Interviewer: The target is an (S)-ureidoglycine aminohydrolase cupin domain-containing protein from Nocardioides.

Target sequence: MYVCTNHSRDPEVVPMTDPDTSVPRFNVHTADFDELPDGSGWMKLLFESPDGARKAGSFKEPGVFHEVMPYDEVLFAIAGSTTLTVDDAPPFELSAGDVCYLRKGQRVTFDNAEDFHDLSIFMRYDEQE

Starting nanobody sequence: QVQLVESGGGLVQAGGSLRLSCAASGRTFFLYPVGWFRQAQGKEREFVATIGETGDDTYYTNSVKGRFTISRDDATNTVYLQMNSLKPEDTAIYYCAASGDNDEDKLRLPDNYDYWGQGTQVTVSS

Co-folded model of the target and the binder:
């Protein structure tokens, strides 16, 4: 019960225990990635908020993928390239250093090069915010 | 596009156990709630179980509660349905499905699932 805290919310002066904190971190170039069961690529899940509204991962998945985005996504290309086709718009390329923002509900085709490697952050918003 | 493939079905005697697997393609599988549905010959597809995208929210239809357990392993893009104490009335084609909607009340309805597997047959003999 008390992870005692550790701490100083009390209106009287009480010596407190520290709150339990952590700052997750990893290096996308040296992390141990997990191979996907179908052999299609590799991924490293990095972060998931308790309510599932924010998630992050790094991915190495060559090939062509089609998705209707279930979350908003910030996609940062670490290495290689991808060609994206979003809805009915002309395709465009992301290469190392490029970032784009995909919105929930967009129909996206990813055409990932063999060496494509990204960092992606996924966000969904509760309408009650 | 998320593609789902079920496996682990088969013939089993009443009282036995089976573990179904739902393997997914796609880097974003961990964003989707996943449900199991079943369809017996001549009947409508019915809800069996669902698991939320965090893995903490599991829900079951009453007839399987206490016998079936849904779980997920997002590092391997796989959802499982452990089926224990099987009965002849559990005989059906079992489907996994993924939804872009995390509203719990809607996850019991097949129409709210966007991606479906091909199904795996489970037959429970008496």
């Amino acid at each position: 019960m008390y992870v005692c805290t550790n701490h100083s919310r009390d209106p009287e002066v009480v010596p407190m225990t520290d709150p339990d904190t952590s700052v997750p971190r990893f290096n996308v170039h040296t992390a141990d990635f997990d191979e996907l069961p179908d052999g299609s690529g590799w991924m490293k899940l990095l972060f998931e908020s308790p309510d599932g509204a924010r998630k992050a991962g790094s991915f190495k998945e060559p090939g062509v993928f089609h998705e209707v985005m279930p979350y908003d996504e910030v996609l940062f290309a670490i290495a290689g390239s991808t060609t994206l086709t979003v809805d009915d718009a002309p395709p465009f390329e992301l290469s190392a250093g490029d970032v784009c923002y995909l919105r929930k509900g967009q129909r996206v085709t990813f055409d990932n090069a063999e060496d494509f490697h990204d960092l992606s952050i996924f966000m969904r918003y509760d309408e009650q915010e | 596009q998320v593609q789902l493939v079920e496996s682990g079905g088969g013939l089993v005697q009443a009282g036995g156990s089976l573990r179904l697997s739902c393997a997914a393609s796609g880097r974003t599988f961990f964003l989707y709630p996943v449900g199991w549905f079943r369809q017996a010959q001549g009947k409508e597809r019915e809800f069996v179980a669902t698991i939320g995208e965090t893995g903490d929210d599991t829900y079951y239809t009453n007839s399987v509660k206490g016998r079936f357990t849904i779980s997920r392993d997002d590092a391997t893009n796989t959802v499982y349905l452990q089926m224990n104490s099987l009965k002849p009335e559990d005989t059906a084609i079992y489907y996994c499905a993924a939804s872009g909607d995390n509203d719990e009340d809607k996850l019991r309805l097949p129409d709210n699932y966007d991606y479906w597997g091909q199904g795996t047959q489970v037959t429970v003999s008496s």

Designer: Every structure and binding outcome here is computed, and none is measured.

Interviewer: Numbering sequentially along each chain, the first trial is F30G in the binder's CDR1. What happens?

Designer: F30 rests against target L45, K55, F59 and F122, and its backbone hydrogen-bonds to K55. With glycine, predicted affinity decreases sharply from the starting design, our reference. No reliable pose emerges, which suggests that the ring anchors the loop in this largely hydrophobic patch.

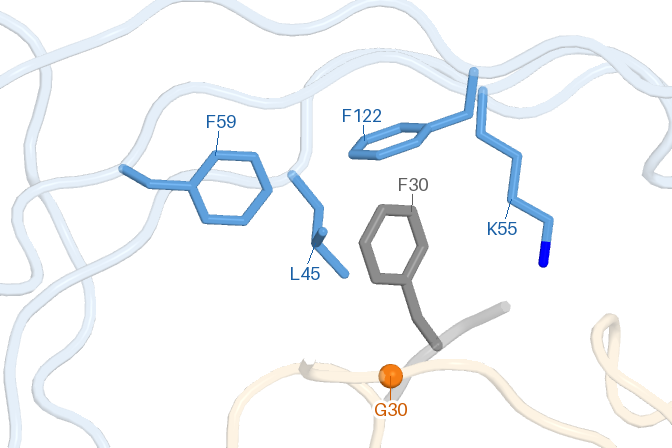
F30G is laid onto the reference pose, with the old side chain gray, the new residue orange, and target L45, K55, F59 and F122 blue. Only one of the repeated predictions is pictured each time, with dashes for its possible hydrogen bonds; some don't hold up in repeat predictions, and the text doesn't count them.

Interviewer: What about R27T+L31W, in the same loop?

Designer: R27 contacts target F59, E61 and F110 and forms a salt bridge with E73, while L31 touches target K55, P70, Y71 and F122. The pair is computed to be strongly unfavorable, with no dependable pose. Lost charge or added bulk could be responsible.

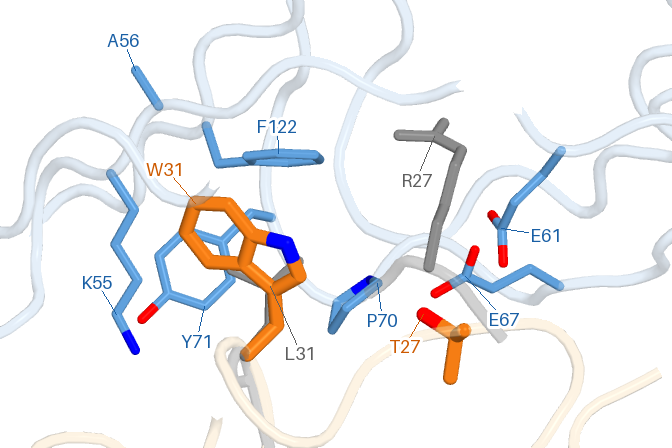
R27T+L31W is overlaid on the reference pose near target K55, E61, P70, Y71 and F122.

Interviewer: And R27N alone?

Designer: This removes the arginine that pairs with target E73, and predicted affinity decreases. The binder's placement becomes uncertain. A short, neutral asparagine probably cannot replace arginine's reach and charge.

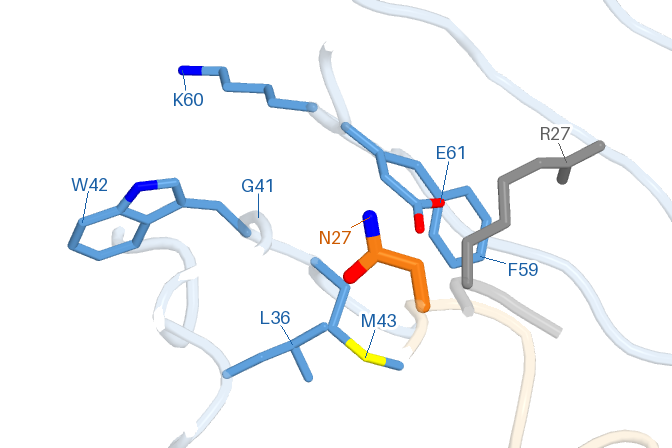
R27N is shown with target M43, F59 and E61.

Interviewer: How does R27P+T28Q fare?

Designer: Beside that arginine, T28 hydrogen-bonds to target E67 and touches F122. Predicted affinity decreases greatly, and no convincing complex is modelled. Proline removes the charge and restricts the backbone, while glutamine may misplace the hydrogen bond, but their effects cannot be separated.

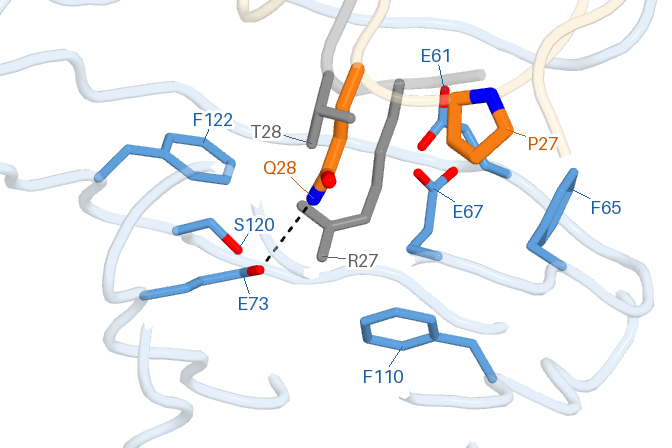
R27P+T28Q is shown with target E61, E67, E73, F110 and F122.

Interviewer: What does F30Y do?

Designer: It adds a hydroxyl to the ring lying among target L45, K55, F59 and F122. That is computed to be highly unfavorable, leaving no trustworthy pose. The patch may lack either room or a hydrogen-bond partner for the hydroxyl.

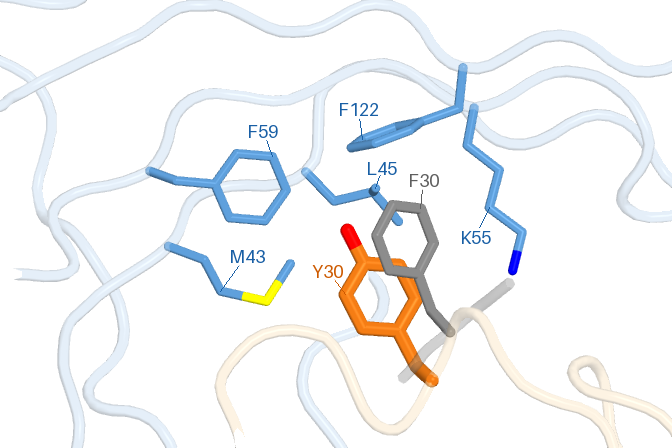
F30Y is shown among target M43, L45, K55, F59 and F122.

Interviewer: What comes of E53N+D101E?

Designer: E53, in CDR2, has a salt bridge to target R124 and a backbone hydrogen bond to K55. D101, in CDR3, has no lasting contact. Predicted affinity increases, and this becomes the reference.

N53 keeps the backbone bond, rests against target K55, and hydrogen-bonds to Y71 and the G52 backbone. Binder T54 now meets target E48, while E101 stays unengaged. The small amide plausibly fits this polar edge better than glutamate, though neither swap is tested alone.

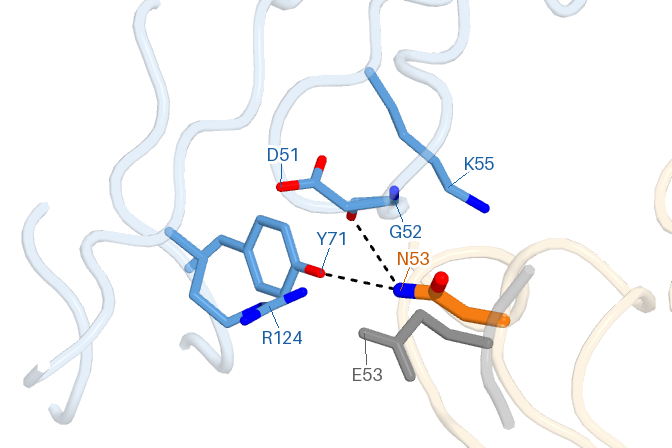
E53N is shown with target D51, G52, K55, Y71 and R124.

Interviewer: Back in CDR1, what about L31F?

Designer: The leucine lies against target K55, P70, Y71 and F122. Predicted affinity decreases steeply. F31 loses P70 but keeps the others and adds a backbone hydrogen bond to Y71, while binder R27 gains a salt bridge with target E61. These contacts hardly explain so large a drop, although the rigid ring may fit awkwardly.

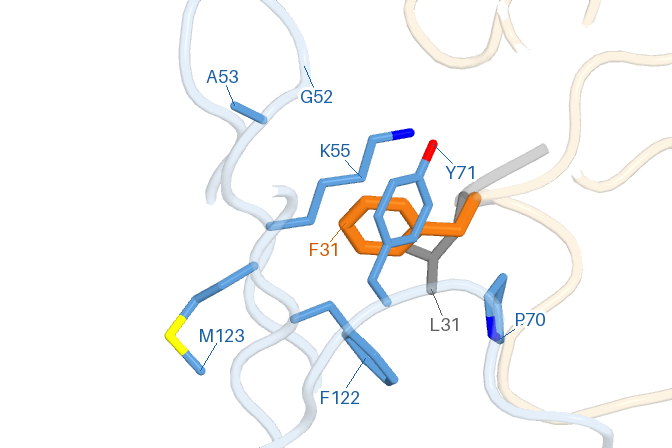
L31F is shown beside target K55, P70, Y71 and F122.

Interviewer: How does R27Q compare?

Designer: In this reference, R27 touches target F59, pairs with E73 and hydrogen-bonds to S120. The swap is computed to be unfavorable. Q27 only rests against target E61, and binder N53 loses its bond to target G52. New links from binder K106 to target E127 and binder Y115 to target V68 apparently cannot make up for the arginine.

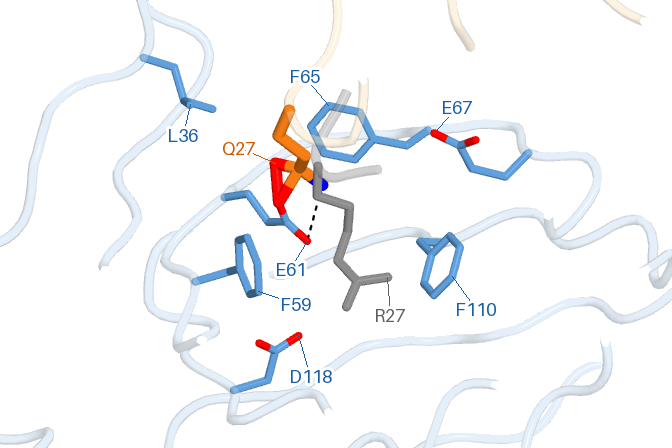
R27Q is shown with target F59, E61, F65 and E67.

Interviewer: And T28D+L31I?

Designer: T28 bonds to target E67 and touches F122, while L31 meets target K55, P70, Y71 and F122. There is a large decrease in predicted affinity, and the pose is unresolved. Aspartate may repel E67, or isoleucine's branch near the backbone may disturb packing.

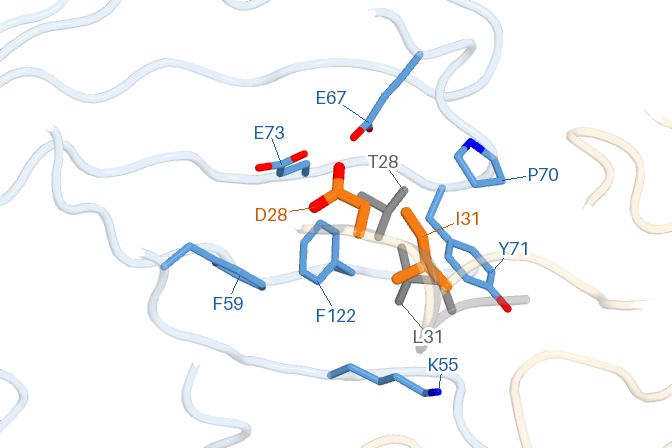
T28D+L31I is shown with target K55, E67, P70, Y71 and F122.

Interviewer: What happens with R27P+N102M?

Designer: R27 engages target F59, E73 and S120, and N102 in CDR3 touches target R124. Predicted affinity decreases. P27 lies against target F59 and E61, and M102 retains the R124 contact. Binder N53 loses its bond to target G52, and binder T54 leaves target E48. The missing salt bridge is a likely contributor, in line with the other arginine replacements.

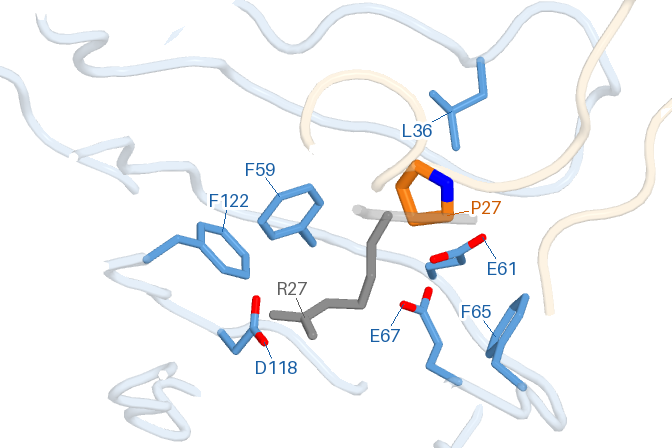
R27P is shown near target F59, E61, F65 and E67.

Interviewer: What does F30Y do now that the reference carries E53N+D101E?

Designer: F30 still sits among target L45, K55, F59 and F122. Tyrosine is again computed to be strongly unfavorable, without a credible pose. The same result in both backgrounds suggests that the patch itself disfavors the hydroxyl.

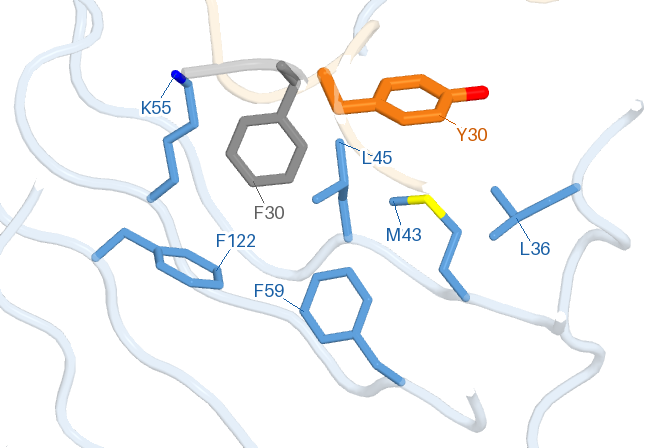
F30Y is shown with target L36, L45, K55, F59 and F122.

Interviewer: How about G100E, in CDR3?

Designer: The glycine only grazes target K104. Predicted affinity increases, so G100E joins the reference. E100 makes no persistent contact, but others shift: binder R27 pairs with target E61, binder T28 reaches target P70 as binder L31 leaves it, and binder N53 settles against target G52. The effect may be indirect, perhaps through the shape of CDR3.

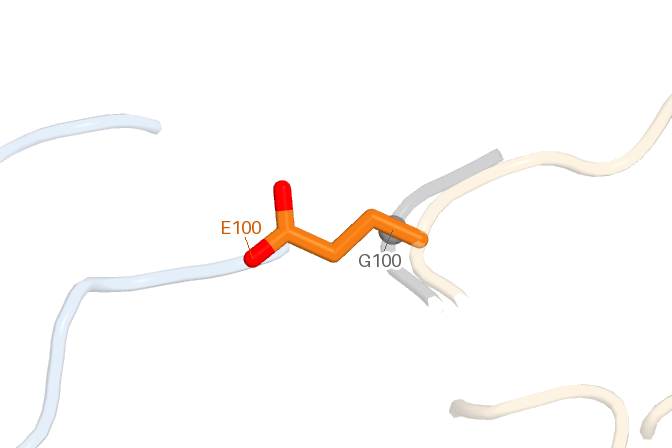
G100E is shown with no target residue close enough to draw.

Interviewer: What is the result of Y32I?

Designer: This CDR1 tyrosine leans on target P70. With isoleucine, predicted affinity decreases sharply. I32 still touches P70, and binder L31 regains it, but packing is lost between binder T28 and target F122 and between binder N53 and target G52. Aromatic faces suit proline rings, so tyrosine may position the loops better.

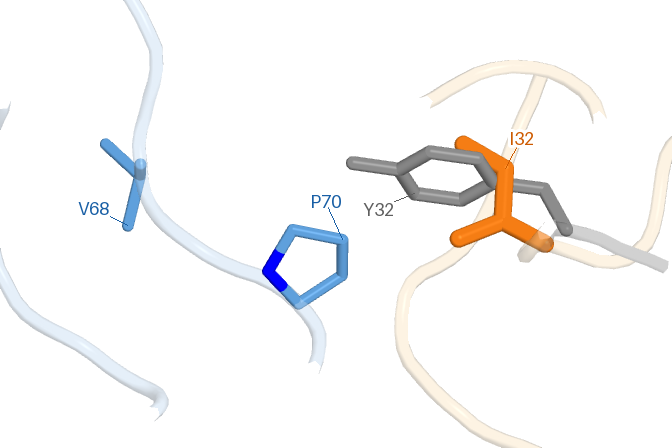
Y32I is shown beside target V68 and P70.

Interviewer: And T28W?

Designer: T28 hydrogen-bonds to target E67 and touches P70 and F122. The swap is computed to be favorable and enters the reference. W28 gives up the hydrogen bond but spreads across target E67, M69, P70, F110 and F122, and burying that broader surface probably outweighs the loss.

Its neighbors adjust too. Binder R27 leaves target F59 and E73 and meets F65, binder Q1 moves its backbone bond from target H66 to E67, and binder S25 reaches target D38.

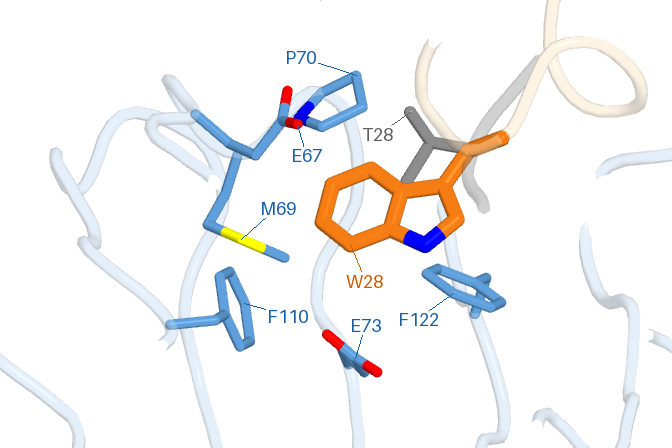
T28W is shown among target E67, M69, P70, E73, F110 and F122.

Interviewer: What about T54S, in CDR2?

Designer: T54 rests against target E48. Predicted affinity decreases with serine, which only brushes target E48, P50 and K55. Threonine's methyl group seems to supply useful packing.

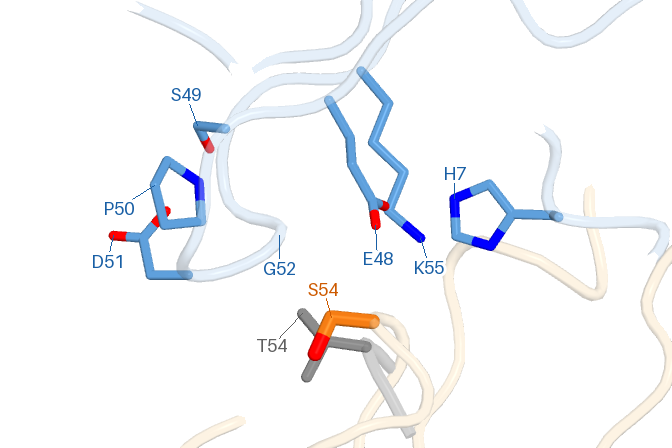
T54S is shown near target E48, P50 and K55.

Interviewer: How does S99V+E100S turn out?

Designer: Neither CDR3 residue has a stable target contact. The pair is computed to be very unfavorable. V99 remains unengaged, while S100 touches target P70. Among other shifts, binder R27 returns to target F59 from F65 and E67, and binder S25 loses target D38. Either swap might alter how the loops sit.

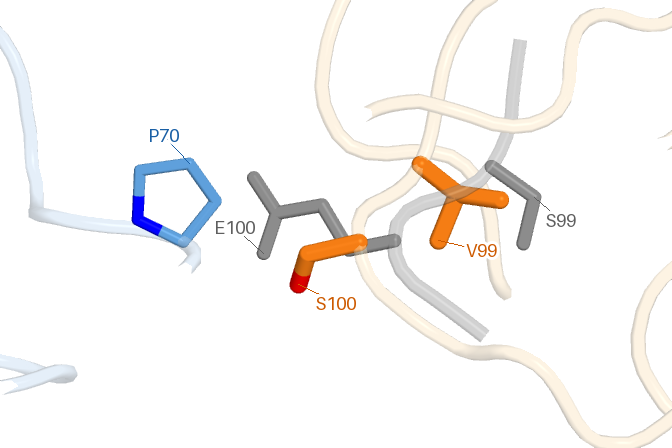
S99V+E100S is shown with target P70.

Interviewer: What follows from W28T+N53E?

Designer: These restore the starting residues where W28 covers target E67, M69, P70, F110 and F122, and N53 bonds to target G52, K55 and Y71. Predicted affinity decreases greatly. T28 recovers its hydrogen bond to target E67, and E53 its salt bridge to target R124. Together those appear to be worth less than the broad ring and the amide's bonds, though each share is unknown.

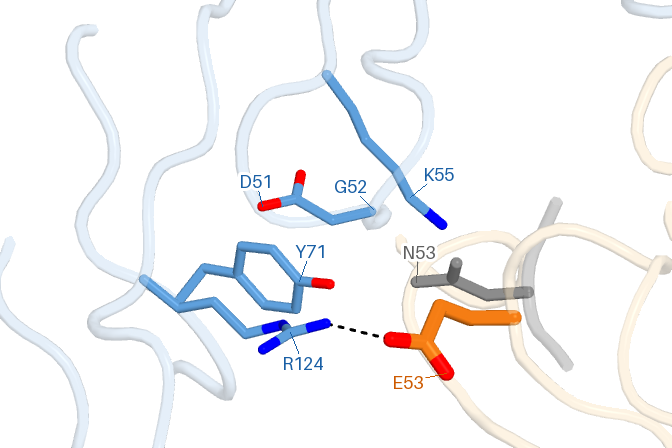
N53E is shown with target D51, G52, K55, Y71 and R124.

Interviewer: And E100S by itself?

Designer: E100 holds no consistent contact with the target. Its replacement is computed to be strongly unfavorable, so a large loss does not require S99V. S100 is also unengaged, binder R27 shifts from target F65 and E67 toward F59, and binder N53 loses its bond to target G52. Glutamate may act through charge or loop shape, but direct contacts do not explain it.

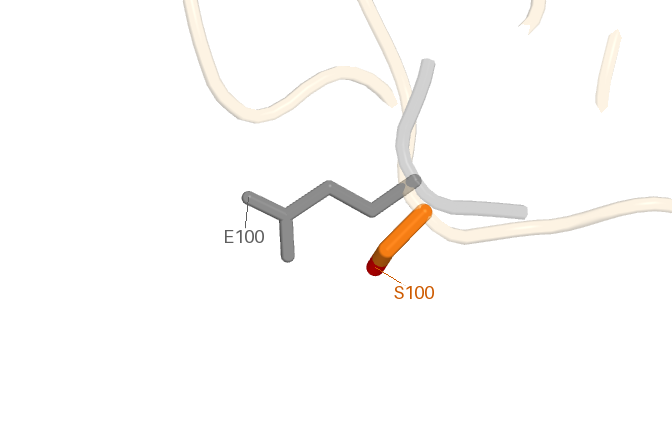
E100S is shown with no target residue near enough to draw.

Interviewer: Which design is best overall?

Designer: It carries T28W+E53N+G100E+D101E. Its predicted affinity increases greatly over the start, with moderate confidence in the modelled interface.

Its sequence is: QVQLVESGGGLVQAGGSLRLSCAASGRWFFLYPVGWFRQAQGKEREFVATIGNTGDDTYYTNSVKGRFTISRDDATNTVYLQMNSLKPEDTAIYYCAASEENDEDKLRLPDNYDYWGQGTQVTVSS

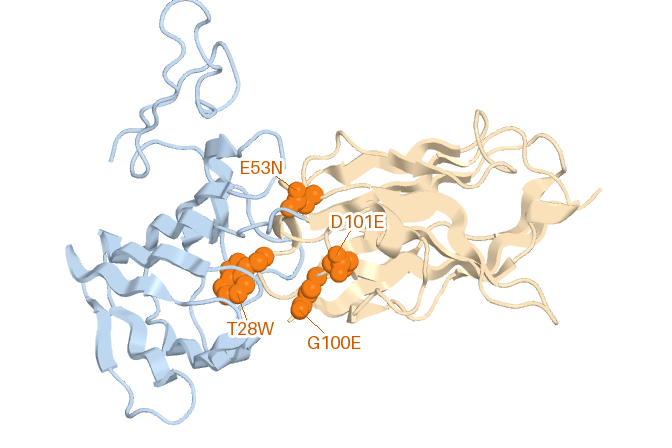
The whole complex is shown with the target pale blue, the binder pale orange, and side chains that differ from the start as orange spheres.

Interviewer: What does this target want from a binder?

Designer: The predictions favor an interface carried by CDR1. That means a broad tryptophan at 28 against target M69, P70, F110 and F122, phenylalanine at 30 by target L45 and F59, leucine at 31 by target Y71, and tyrosine at 32 on target P70. Position 27 favors a long, positive arginine within reach of the target's glutamates.

In CDR2, they favor threonine at 54 against target E48 and probably a small amide at 53 for bonding to target G52 and Y71. In CDR3, glutamate at 100 is preferred to glycine or serine despite lacking a steady partner, while the contribution of E101 is unknown.

They argue against removing the ring at 30 or adding a hydroxyl to it, putting phenylalanine at 31 or isoleucine at 32, trimming 54, and neutralizing 27. Added bulk is computed to help at 28, where a wide, mostly nonpolar surface is available to cover.